Target, a histidine kinase from Flavobacteriaceae (possibly a single domain): METPNLNYINDLSGDNQEFKNKLIGILKRELPLEVELYENELKNGDYIQAALAVHKLKHKVSILGLEKSYYIASDYEDNLKEKSLVLKEDFENLLKAMQEFVIQL

Starting nanobody: EVQLVESGGGLVQAGGSLRLFCAASGFTFELALMAWLRQAPGKRREWVALILGTGSTAYADSVKDRFTISRDNAKNTVSLQMNSLKPEDTAIYFCARLDIRGRSLWGQGTQVTVSS

Computed backbone of the complex, before any changes:
């Protein structure tokens, strides 16, 4: 099972703690807001806007080293553009894992 | 083929400005985290600035308020505007990206020399 991790952040930052901390700070600030945006657009039934919100969240999926889950998110984004909720549960479980991981950083 | 090509370096007097460019090809640029790093002679490579695919930025304290990172997703470019340059900014500047597939990629670098 693929889990969020700092492998990509560490690879880019090397031993530069300032860079790593600033990037983590951005993730802590932005991820909850982007999840809220996604949830609101889906609740409002605006599937195109929900897909755009998923697109933004894919940036965080990739930064958190979720290589395989990125494509699940990408497929869900495409499904939403066609008014399909296939992969919704998988994507929302992914978001929960990401938020839990980022809180503990 | 995935490539990062830096340009825009050169010789400039202290207090001057330069703009560096990084042209990216062969990957999904809009989702990539991009950064500028630099390496002065005899020193380790150090982080300068980063920009996320969403446009969020962060800077090393040593360059904050003097340097500005930006990206143009339509042109697949990252830029670094460097103002108020100091001799200590002299270095080879490298563009870097984090690949979704877990590979970091670095360009060959562009030399910036700041004379007093």
């Amino acid at each position: 099972m693929e889990t969020p991790n700092l492998n990509y952040i560490n690879d880019l930052s090397g031993d530069n703690q300032e860079f790593k901390n600033k990037l983590i700070g951005i993730l802590k600030r932005e991820l909850p807001l982007e999840v809220e945006l996604y949830e609101n657009e889906l609740k409002n039934g605006d599937y195109i806007q929900a897909a755009l919100a998923v697109h933004k969240l894919k940036h965080k999926v990739s930064i958190l080293g979720l290589e395989k889950s990125y494509y699940i998110a990408s497929d869900y984004e495409d499904n939403l553009k066609e008014k399909s909720l296939v992969l919704k549960e998988d994507f929302e479980n992914l978001l929960k894992a990401m938020q839990e991981f980022v809180i503990q950083l | 083929e995935v490539q990062l090509v830096e340009s825009g370096g050169g010789l400039v007097q202290a207090g001057g400005s330069l703009r560096l460019f990084c042209a990216a090809s062969g990957f999904t640029f809009e989702l990539a985290l991009m950064a500028w790093l630099r390496q002065a002679p005899g020193k380790r490579r150090e982080w300068v600035a980063l920009i996320l695919g969403t446009g969020s930025t962060a800077y090393a304290d040593s360059v904050k308020d003097r340097f500005t990172i930006s990206r143009d997703n339509a042109k697949n470019t990252v830029s670094l505007q460097m103002n108020s340059l100091k001799p200590e900014d002299t270095a080879i500047y490298f563009c870097a990206r984090l690949d979704i597939r877990g590979r970091s990629l670095w360009g060959q670098g562009t030399q910036v020399t700041v004379s007093s």

The site was largely helical. On the target, it comprised a hydrophobic surface (Tyr8, Leu12, Phe19, Leu23, Ile26, Ile63), flanked by Glu18 and Lys22 and by a polar stretch including Glu30, Glu34, His55, His59 and Lys60. All three CDRs and part of the nanobody framework contacted the site. Residues were numbered sequentially along each chain, not by an antibody scheme. All structures were modeled, and every binding outcome was a prediction from those models rather than a measurement.

The first variant combined A32P in CDR1, where alanine had no steady contact, with I100L in CDR3, where isoleucine lay against target Tyr70 and made a backbone hydrogen bond to Tyr8. The pair was predicted to strengthen binding and became the current lead. Pro32 rested on target His59, Ser62 and Ile63, while Leu100 kept Tyr70 and moved its backbone bond to Ser62. Proline may have stiffened the loop as well as adding contact.

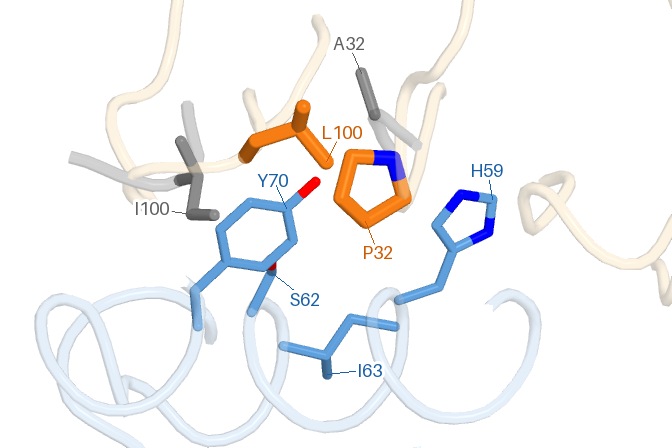
A32P and I100L near target His59, Ser62, Ile63 and Tyr70, with old side chains gray, new ones orange and target residues blue. Each close-up shows one of several predicted models, with close polar atoms joined by dashes; the text follows the consensus of the predictions, so the two can differ.

T54N replaced a CDR2 threonine that grazed target Glu30, Glu34 and Lys60, and L100P replaced the leucine on Tyr70. This variant was expected to hurt binding. Asn54 hydrogen-bonded to both target glutamates, but Pro100 lost Tyr70 and the Ser62 bond. Proline has no backbone NH and restricts loop shape, which may have outweighed the gain.

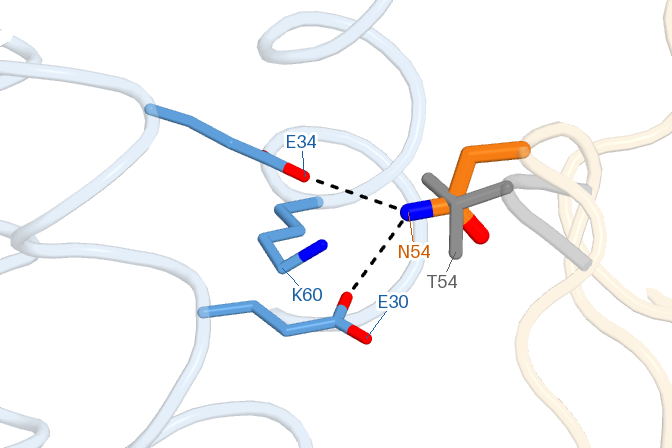
T54N beside target Glu30, Glu34 and Lys60.

L33Y altered a CDR1 leucine seated on target Leu12 and Leu23, while Y59L altered a CDR2 tyrosine whose backbone bonded to target Lys22. Predicted binding diminished sharply. The Lys22 bond survived, but Tyr33 turned to target His59 and Ile63, and binder Pro32 lost Ser62 and Ile63. The larger ring probably crowded CDR1.

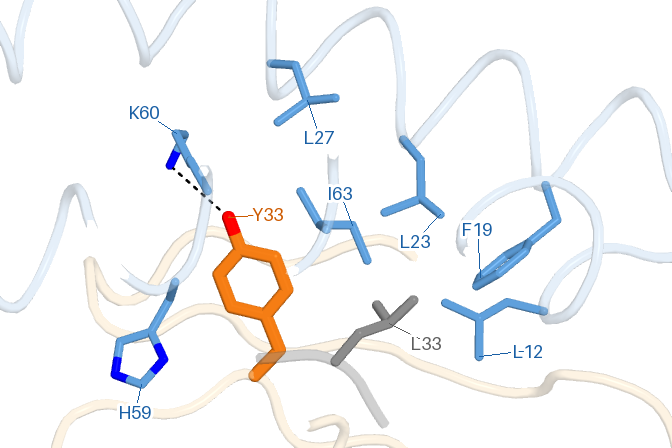
L33Y among target Leu12, Leu23, His59 and Ile63.

Y59V revisited that tyrosine, together with R103K at a CDR3 position with no steady contact. The combination was predicted to boost binding and became the current lead. Val59 only brushed target Glu18 and Lys22, and Lys103 made no lasting contact. Elsewhere, binder Glu30 gained a hydrogen bond to target His59, and binder Leu33 reached Phe19. Any benefit appeared indirect, since the new side chains did not explain it.

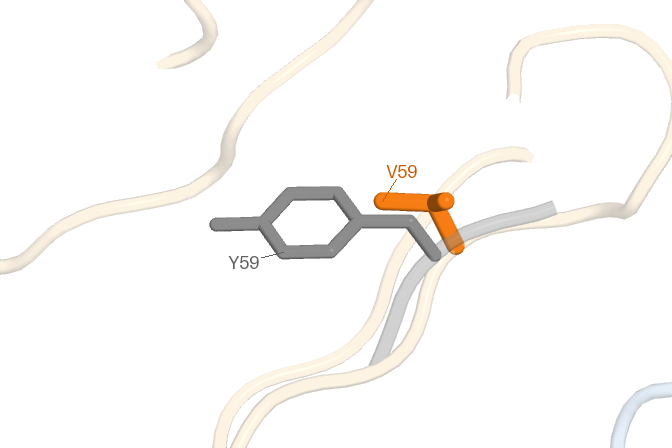
Y59V, with no target residue close enough to be drawn.

L33N removed the leucine on target Leu12 and Phe19, and L100F the one at Ser62 and Tyr70. Binding was predicted to weaken greatly. Asn33 bonded to the target His59 backbone and touched Ile63, while Phe100 lay on Ser62, Glu67 and Tyr70 without the backbone bond. Binder Pro32 lost its packing. As with tyrosine, position 33 had left its hydrophobic patch, which likely suited leucine better.

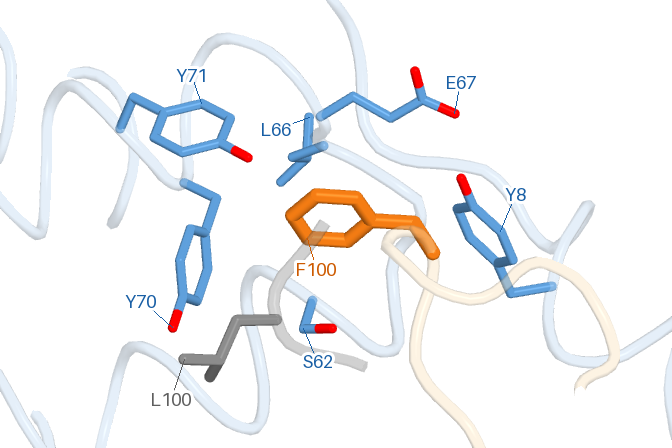
L100F near target Ser62, Glu67 and Tyr70, with the old binder laid onto the new pose.

E30N changed the CDR1 glutamate that hydrogen-bonded to target His55 and His59, and T54R changed the threonine by then bonded to target Glu30. The variant was expected to hurt considerably. The shorter, neutral Asn30 hardly reached His59, and Arg54 lay against target Lys56. Lost hydrogen bonds and repulsion between positive charges were both plausible causes.

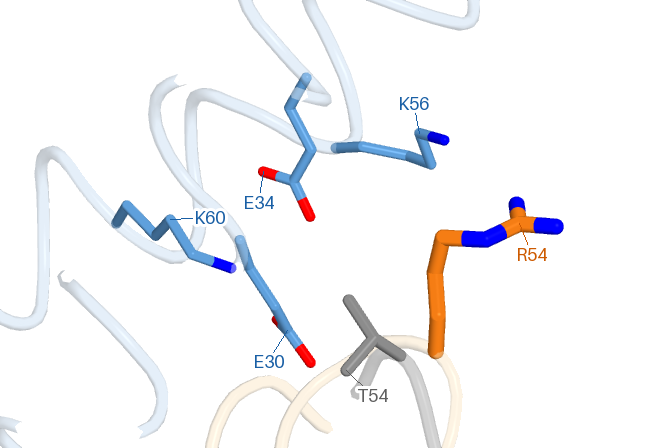
T54R near target Glu30, Glu34, Lys56 and Lys60.

P32T replaced the proline on target His59, Ser62 and Ile63, and T54S trimmed the threonine at target Glu30. A large loss of binding was predicted. Ser54 kept the hydrogen bond, but Thr32 only grazed His59. Binder Glu30 lost both histidine bonds despite new backbone bonds to His59 nearby, suggesting that CDR1 had shifted without its proline.

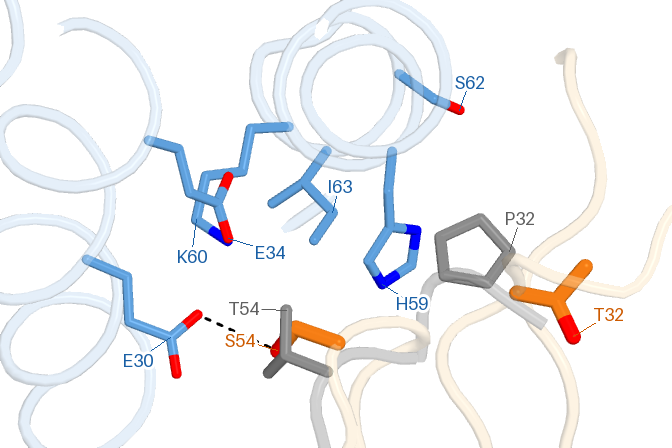
T54S and P32T near target Glu30, His59, Ser62 and Ile63.

In CDR3, L98M changed a leucine touching target Tyr8 and Ile63, and L100F again changed the one at Ser62 and Tyr70. Together they were predicted to diminish binding. Met98 kept its partners and added target Ile9, whereas Phe100 moved to Tyr71 and bonded to Tyr8 through its backbone. Both phenylalanine variants lacked the Ser62 bond, so the ring may have been too bulky for that arrangement.

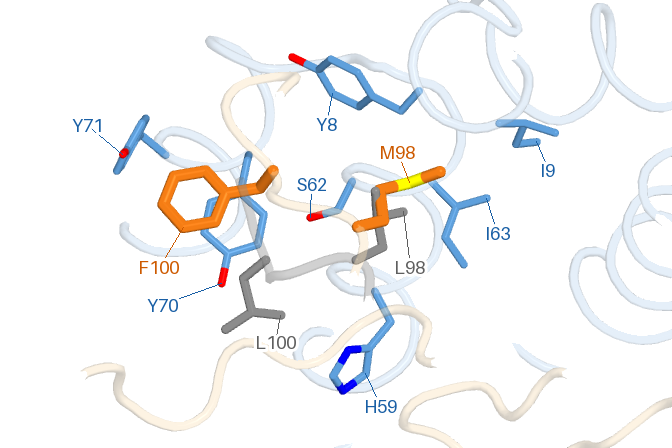
L98M and L100F near target Tyr8, Ile9, Ile63, Tyr70 and Tyr71.

L31Y in CDR1 and G53Y in CDR2 replaced two residues in only marginal contact with target His59. The pair was expected to help and became the current lead. Tyr31 remained peripheral, but Tyr53 hydrogen-bonded to target Glu34 and Lys60 and packed against them, Lys56 and His59. It was the likelier contributor, since a tyrosine ring can lie along lysine side chains while its hydroxyl bonds to charged groups.

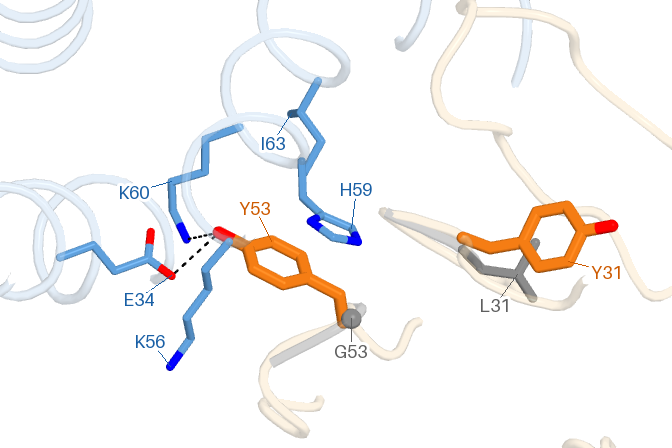
G53Y and L31Y near target Glu34, Lys56, His59 and Lys60.

E30I removed the glutamate bonded to target His55 and His59, and L50Q altered a CDR2 leucine on target Phe19. Predicted binding weakened markedly. Ile30 touched His59 but could not replace the hydrogen bonds, and Gln50 placed a polar amide on Phe19. Both chemistries appeared mismatched, and binder Leu100 also lost its Ser62 bond.

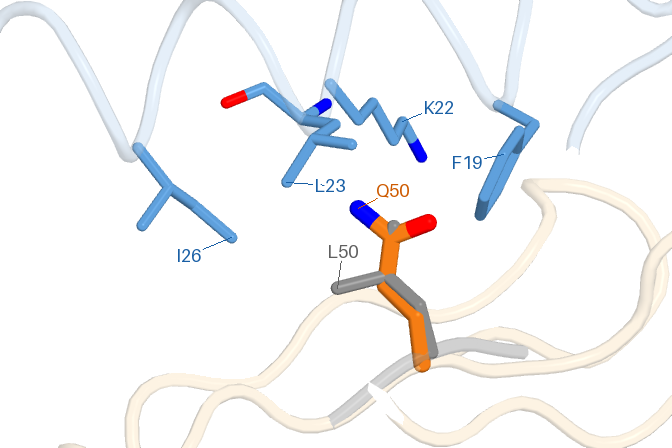
L50Q beside target Phe19, Lys22, Leu23 and Ile26.

Y53N shortened the tyrosine bridging target Glu34 and Lys60, and L100Q replaced the leucine contacting His59, Ser62 and Tyr70. These replacements were expected to hurt. Gln100 kept the Ser62 bond and added one to Tyr70, but Asn53 touched only His59. Asparagine was probably too short to reach the charged pair.

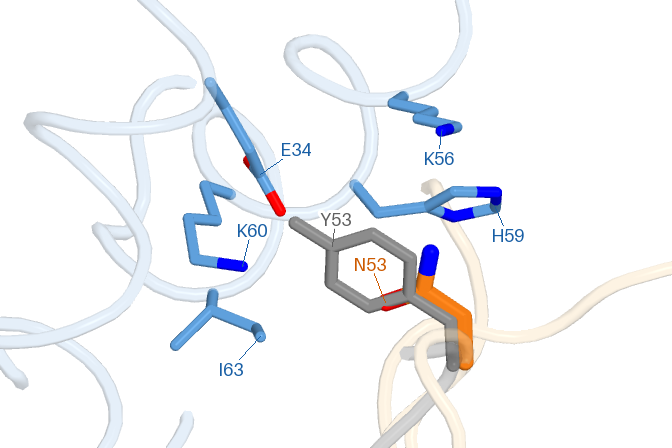
Y53N near target Glu34, Lys56, His59 and Lys60.

L52R changed a CDR2 leucine on target Leu23 and Ile26, while Y53L removed the tyrosine bonded to Glu34 and Lys60. The variant was predicted to weaken binding severely. It could not be placed reliably on the target, so its contacts were unknown. A charge on a hydrophobic surface and the missing hydroxyl were possible reasons.

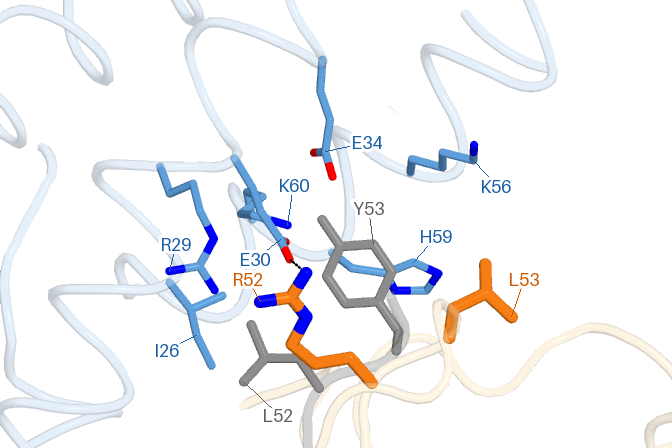
L52R and Y53L near target Ile26, Glu30, Glu34 and Lys60.

L52M altered the same leucine on target Leu23 and Ile26, with L100R at the position touching His59, Ser62 and Tyr70. The prediction was for diminished binding. Met52 retained both partners, whereas Arg100 lay on target Tyr8 and Tyr70 without the Ser62 bond. Binder Leu98 and Trp106 also lost hydrophobic contacts, pointing tentatively to a disturbed CDR3.

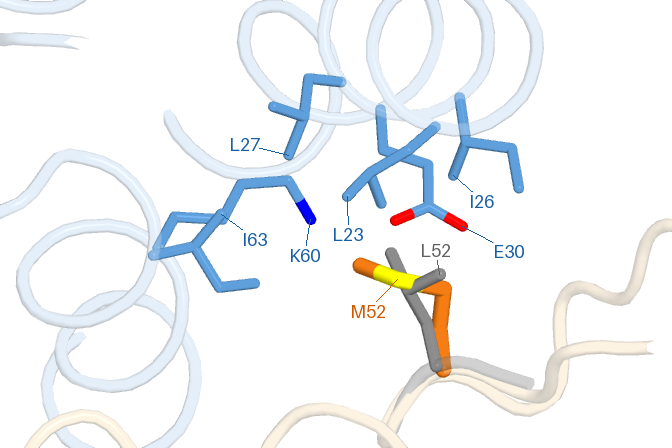
L52M among target Leu23, Ile26 and Ile63.

T54L and S56E replaced two CDR2 residues that hydrogen-bonded to target Glu30, with the serine also touching Ile26. Weaker binding was predicted. Leu54 packed on target Glu30, Glu34 and Lys56, and Glu56 formed a salt bridge with Arg29 but sat near the like-charged target Glu30. Binder Tyr53 lost its bonds to Glu34 and Lys60. The salt bridge apparently did not repay these losses.

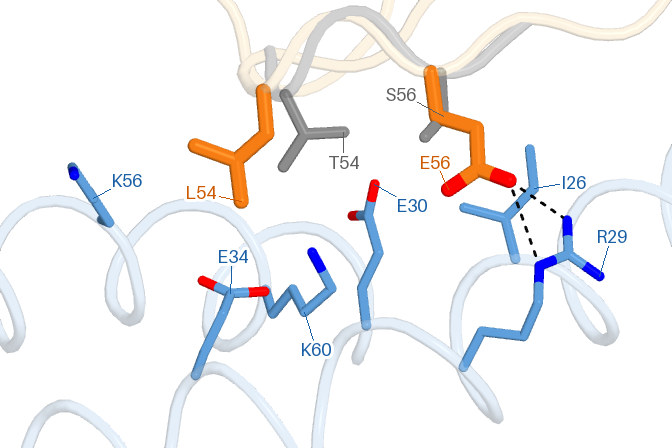
T54L and S56E near target Ile26, Arg29, Glu30 and Glu34.

P32A reverted the proline on target His59 and Ile63, and Y53R replaced the tyrosine between Glu34 and Lys60. The pair was expected to hurt substantially. Ala32 had no stable contact, and Arg53 only skimmed His59. The target's Lys56 and Lys60 may have kept arginine from pairing with Glu34.

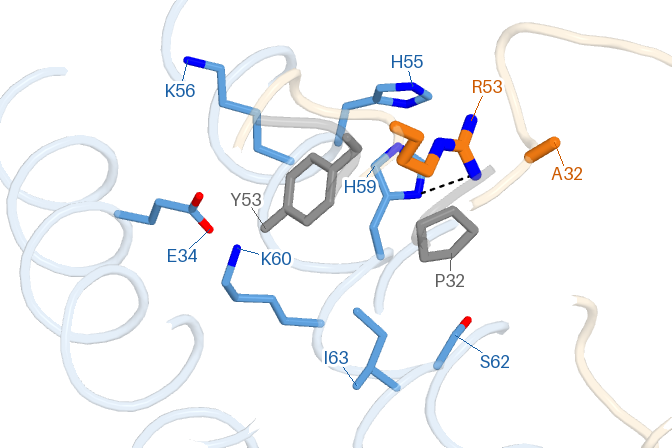
Y53R and P32A near target Glu34, Lys56, His59, Lys60 and Ile63.

Y53R was also paired with S104K, at a CDR3 serine lightly touching target Asp11 and Leu12. Binding was predicted to diminish steeply. Lys104 bonded to the Asp11 backbone, but Arg53 contacted only His59, and binder Glu30 lost target His55. Both arginine variants forfeited the tyrosine's network, a likely shared cause.

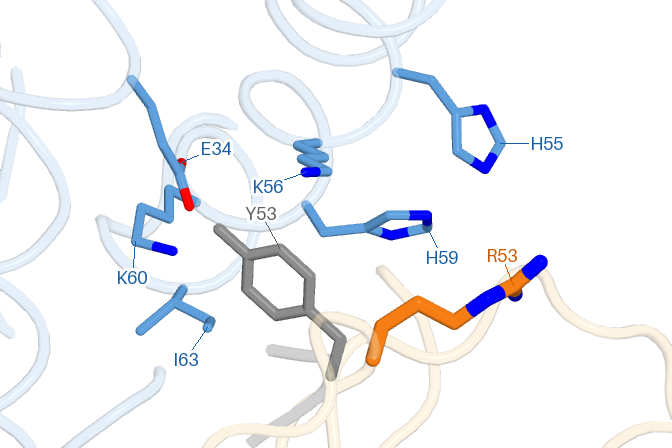
Y53R near target Glu34, His55, Lys56, His59 and Lys60.

P32Y enlarged the residue on target His59 and Ile63, and L98V shortened the one on Tyr8 and Ile63. This combination was predicted to weaken binding greatly. Tyr32 found no steady partner, Val98 touched only target Leu12, and binder Glu30 lost His55. Like threonine and alanine, tyrosine seemed unable to occupy the proline's niche.

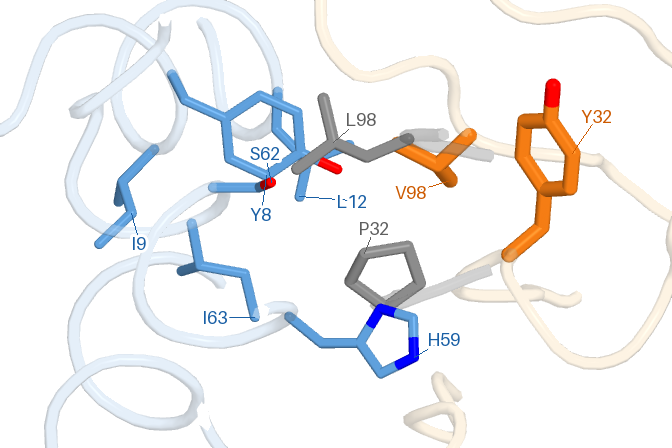
L98V and P32Y near target Tyr8, Leu12, His59 and Ile63.

E30H replaced the glutamate bonded to target His55 and His59, and L98I the leucine on Tyr8 and Ile63. The variant was expected to hurt. His30 made no persistent contact, while Ile98 kept Tyr8 but exchanged Ile63 for Leu12. The lost histidine bonds probably mattered, and neither β-branched residue at position 98 reached Ile63.

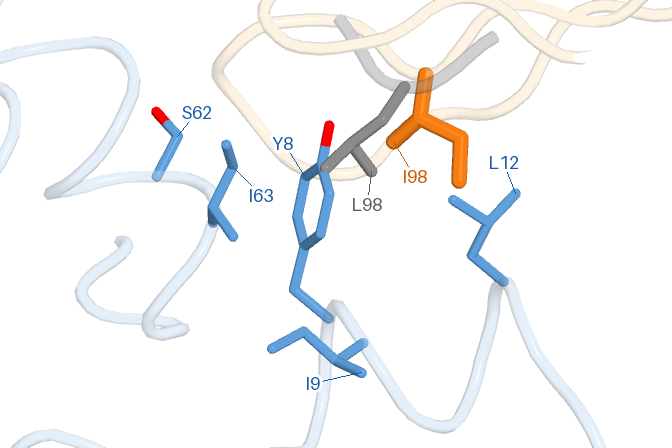
L98I near target Tyr8, Leu12 and Ile63.

The best design carried L31Y, A32P, G53Y, Y59V, I100L and R103K. It had a confidently modeled interface and was predicted to bind far more strongly than the starting nanobody.

Final sequence: EVQLVESGGGLVQAGGSLRLFCAASGFTFEYPLMAWLRQAPGKRREWVALILYTGSTAVADSVKDRFTISRDNAKNTVSLQMNSLKPEDTAIYFCARLDLRGKSLWGQGTQVTVSS

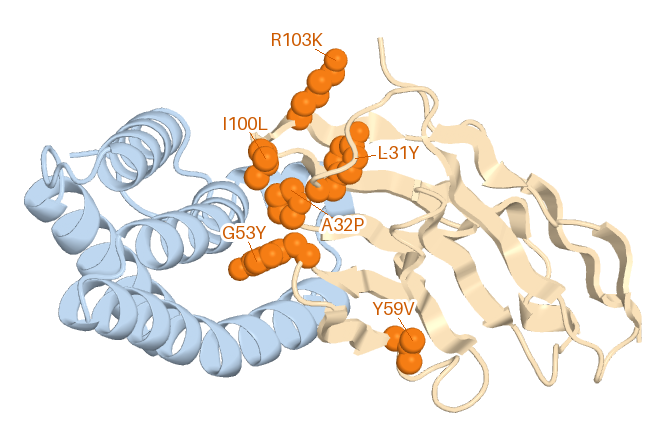
The final complex, with the target pale blue, the binder pale orange and side chains that differ from the start shown as orange spheres.

Because replacements were made in pairs, individual preferences remained inferences. The predictions favored leucines at binder positions 33, 50, 52 and 98 to cover target Phe19, Leu23, Ile26, Tyr8 and Ile63. They also favored Pro32 against target His59 and Ile63, and Leu100 on Tyr70 with a backbone bond to Ser62. The polar stretch appeared to need a glutamate at binder position 30 for the two histidines, a tyrosine at 53 spanning Glu34 and Lys60, and small hydroxyl residues at 54 and 56 for target Glu30. Framework Trp47 and Asp61 contacted target Glu18 and Lys22 but were never varied.

The predictions argued against polar or charged side chains on the hydrophobic surface, bulky rings at binder positions 32, 33 and 100, arginine near target Lys56 and Lys60, and an acid beside target Glu30. A new hydrogen bond or salt bridge was not favored when established contacts were lost along with it.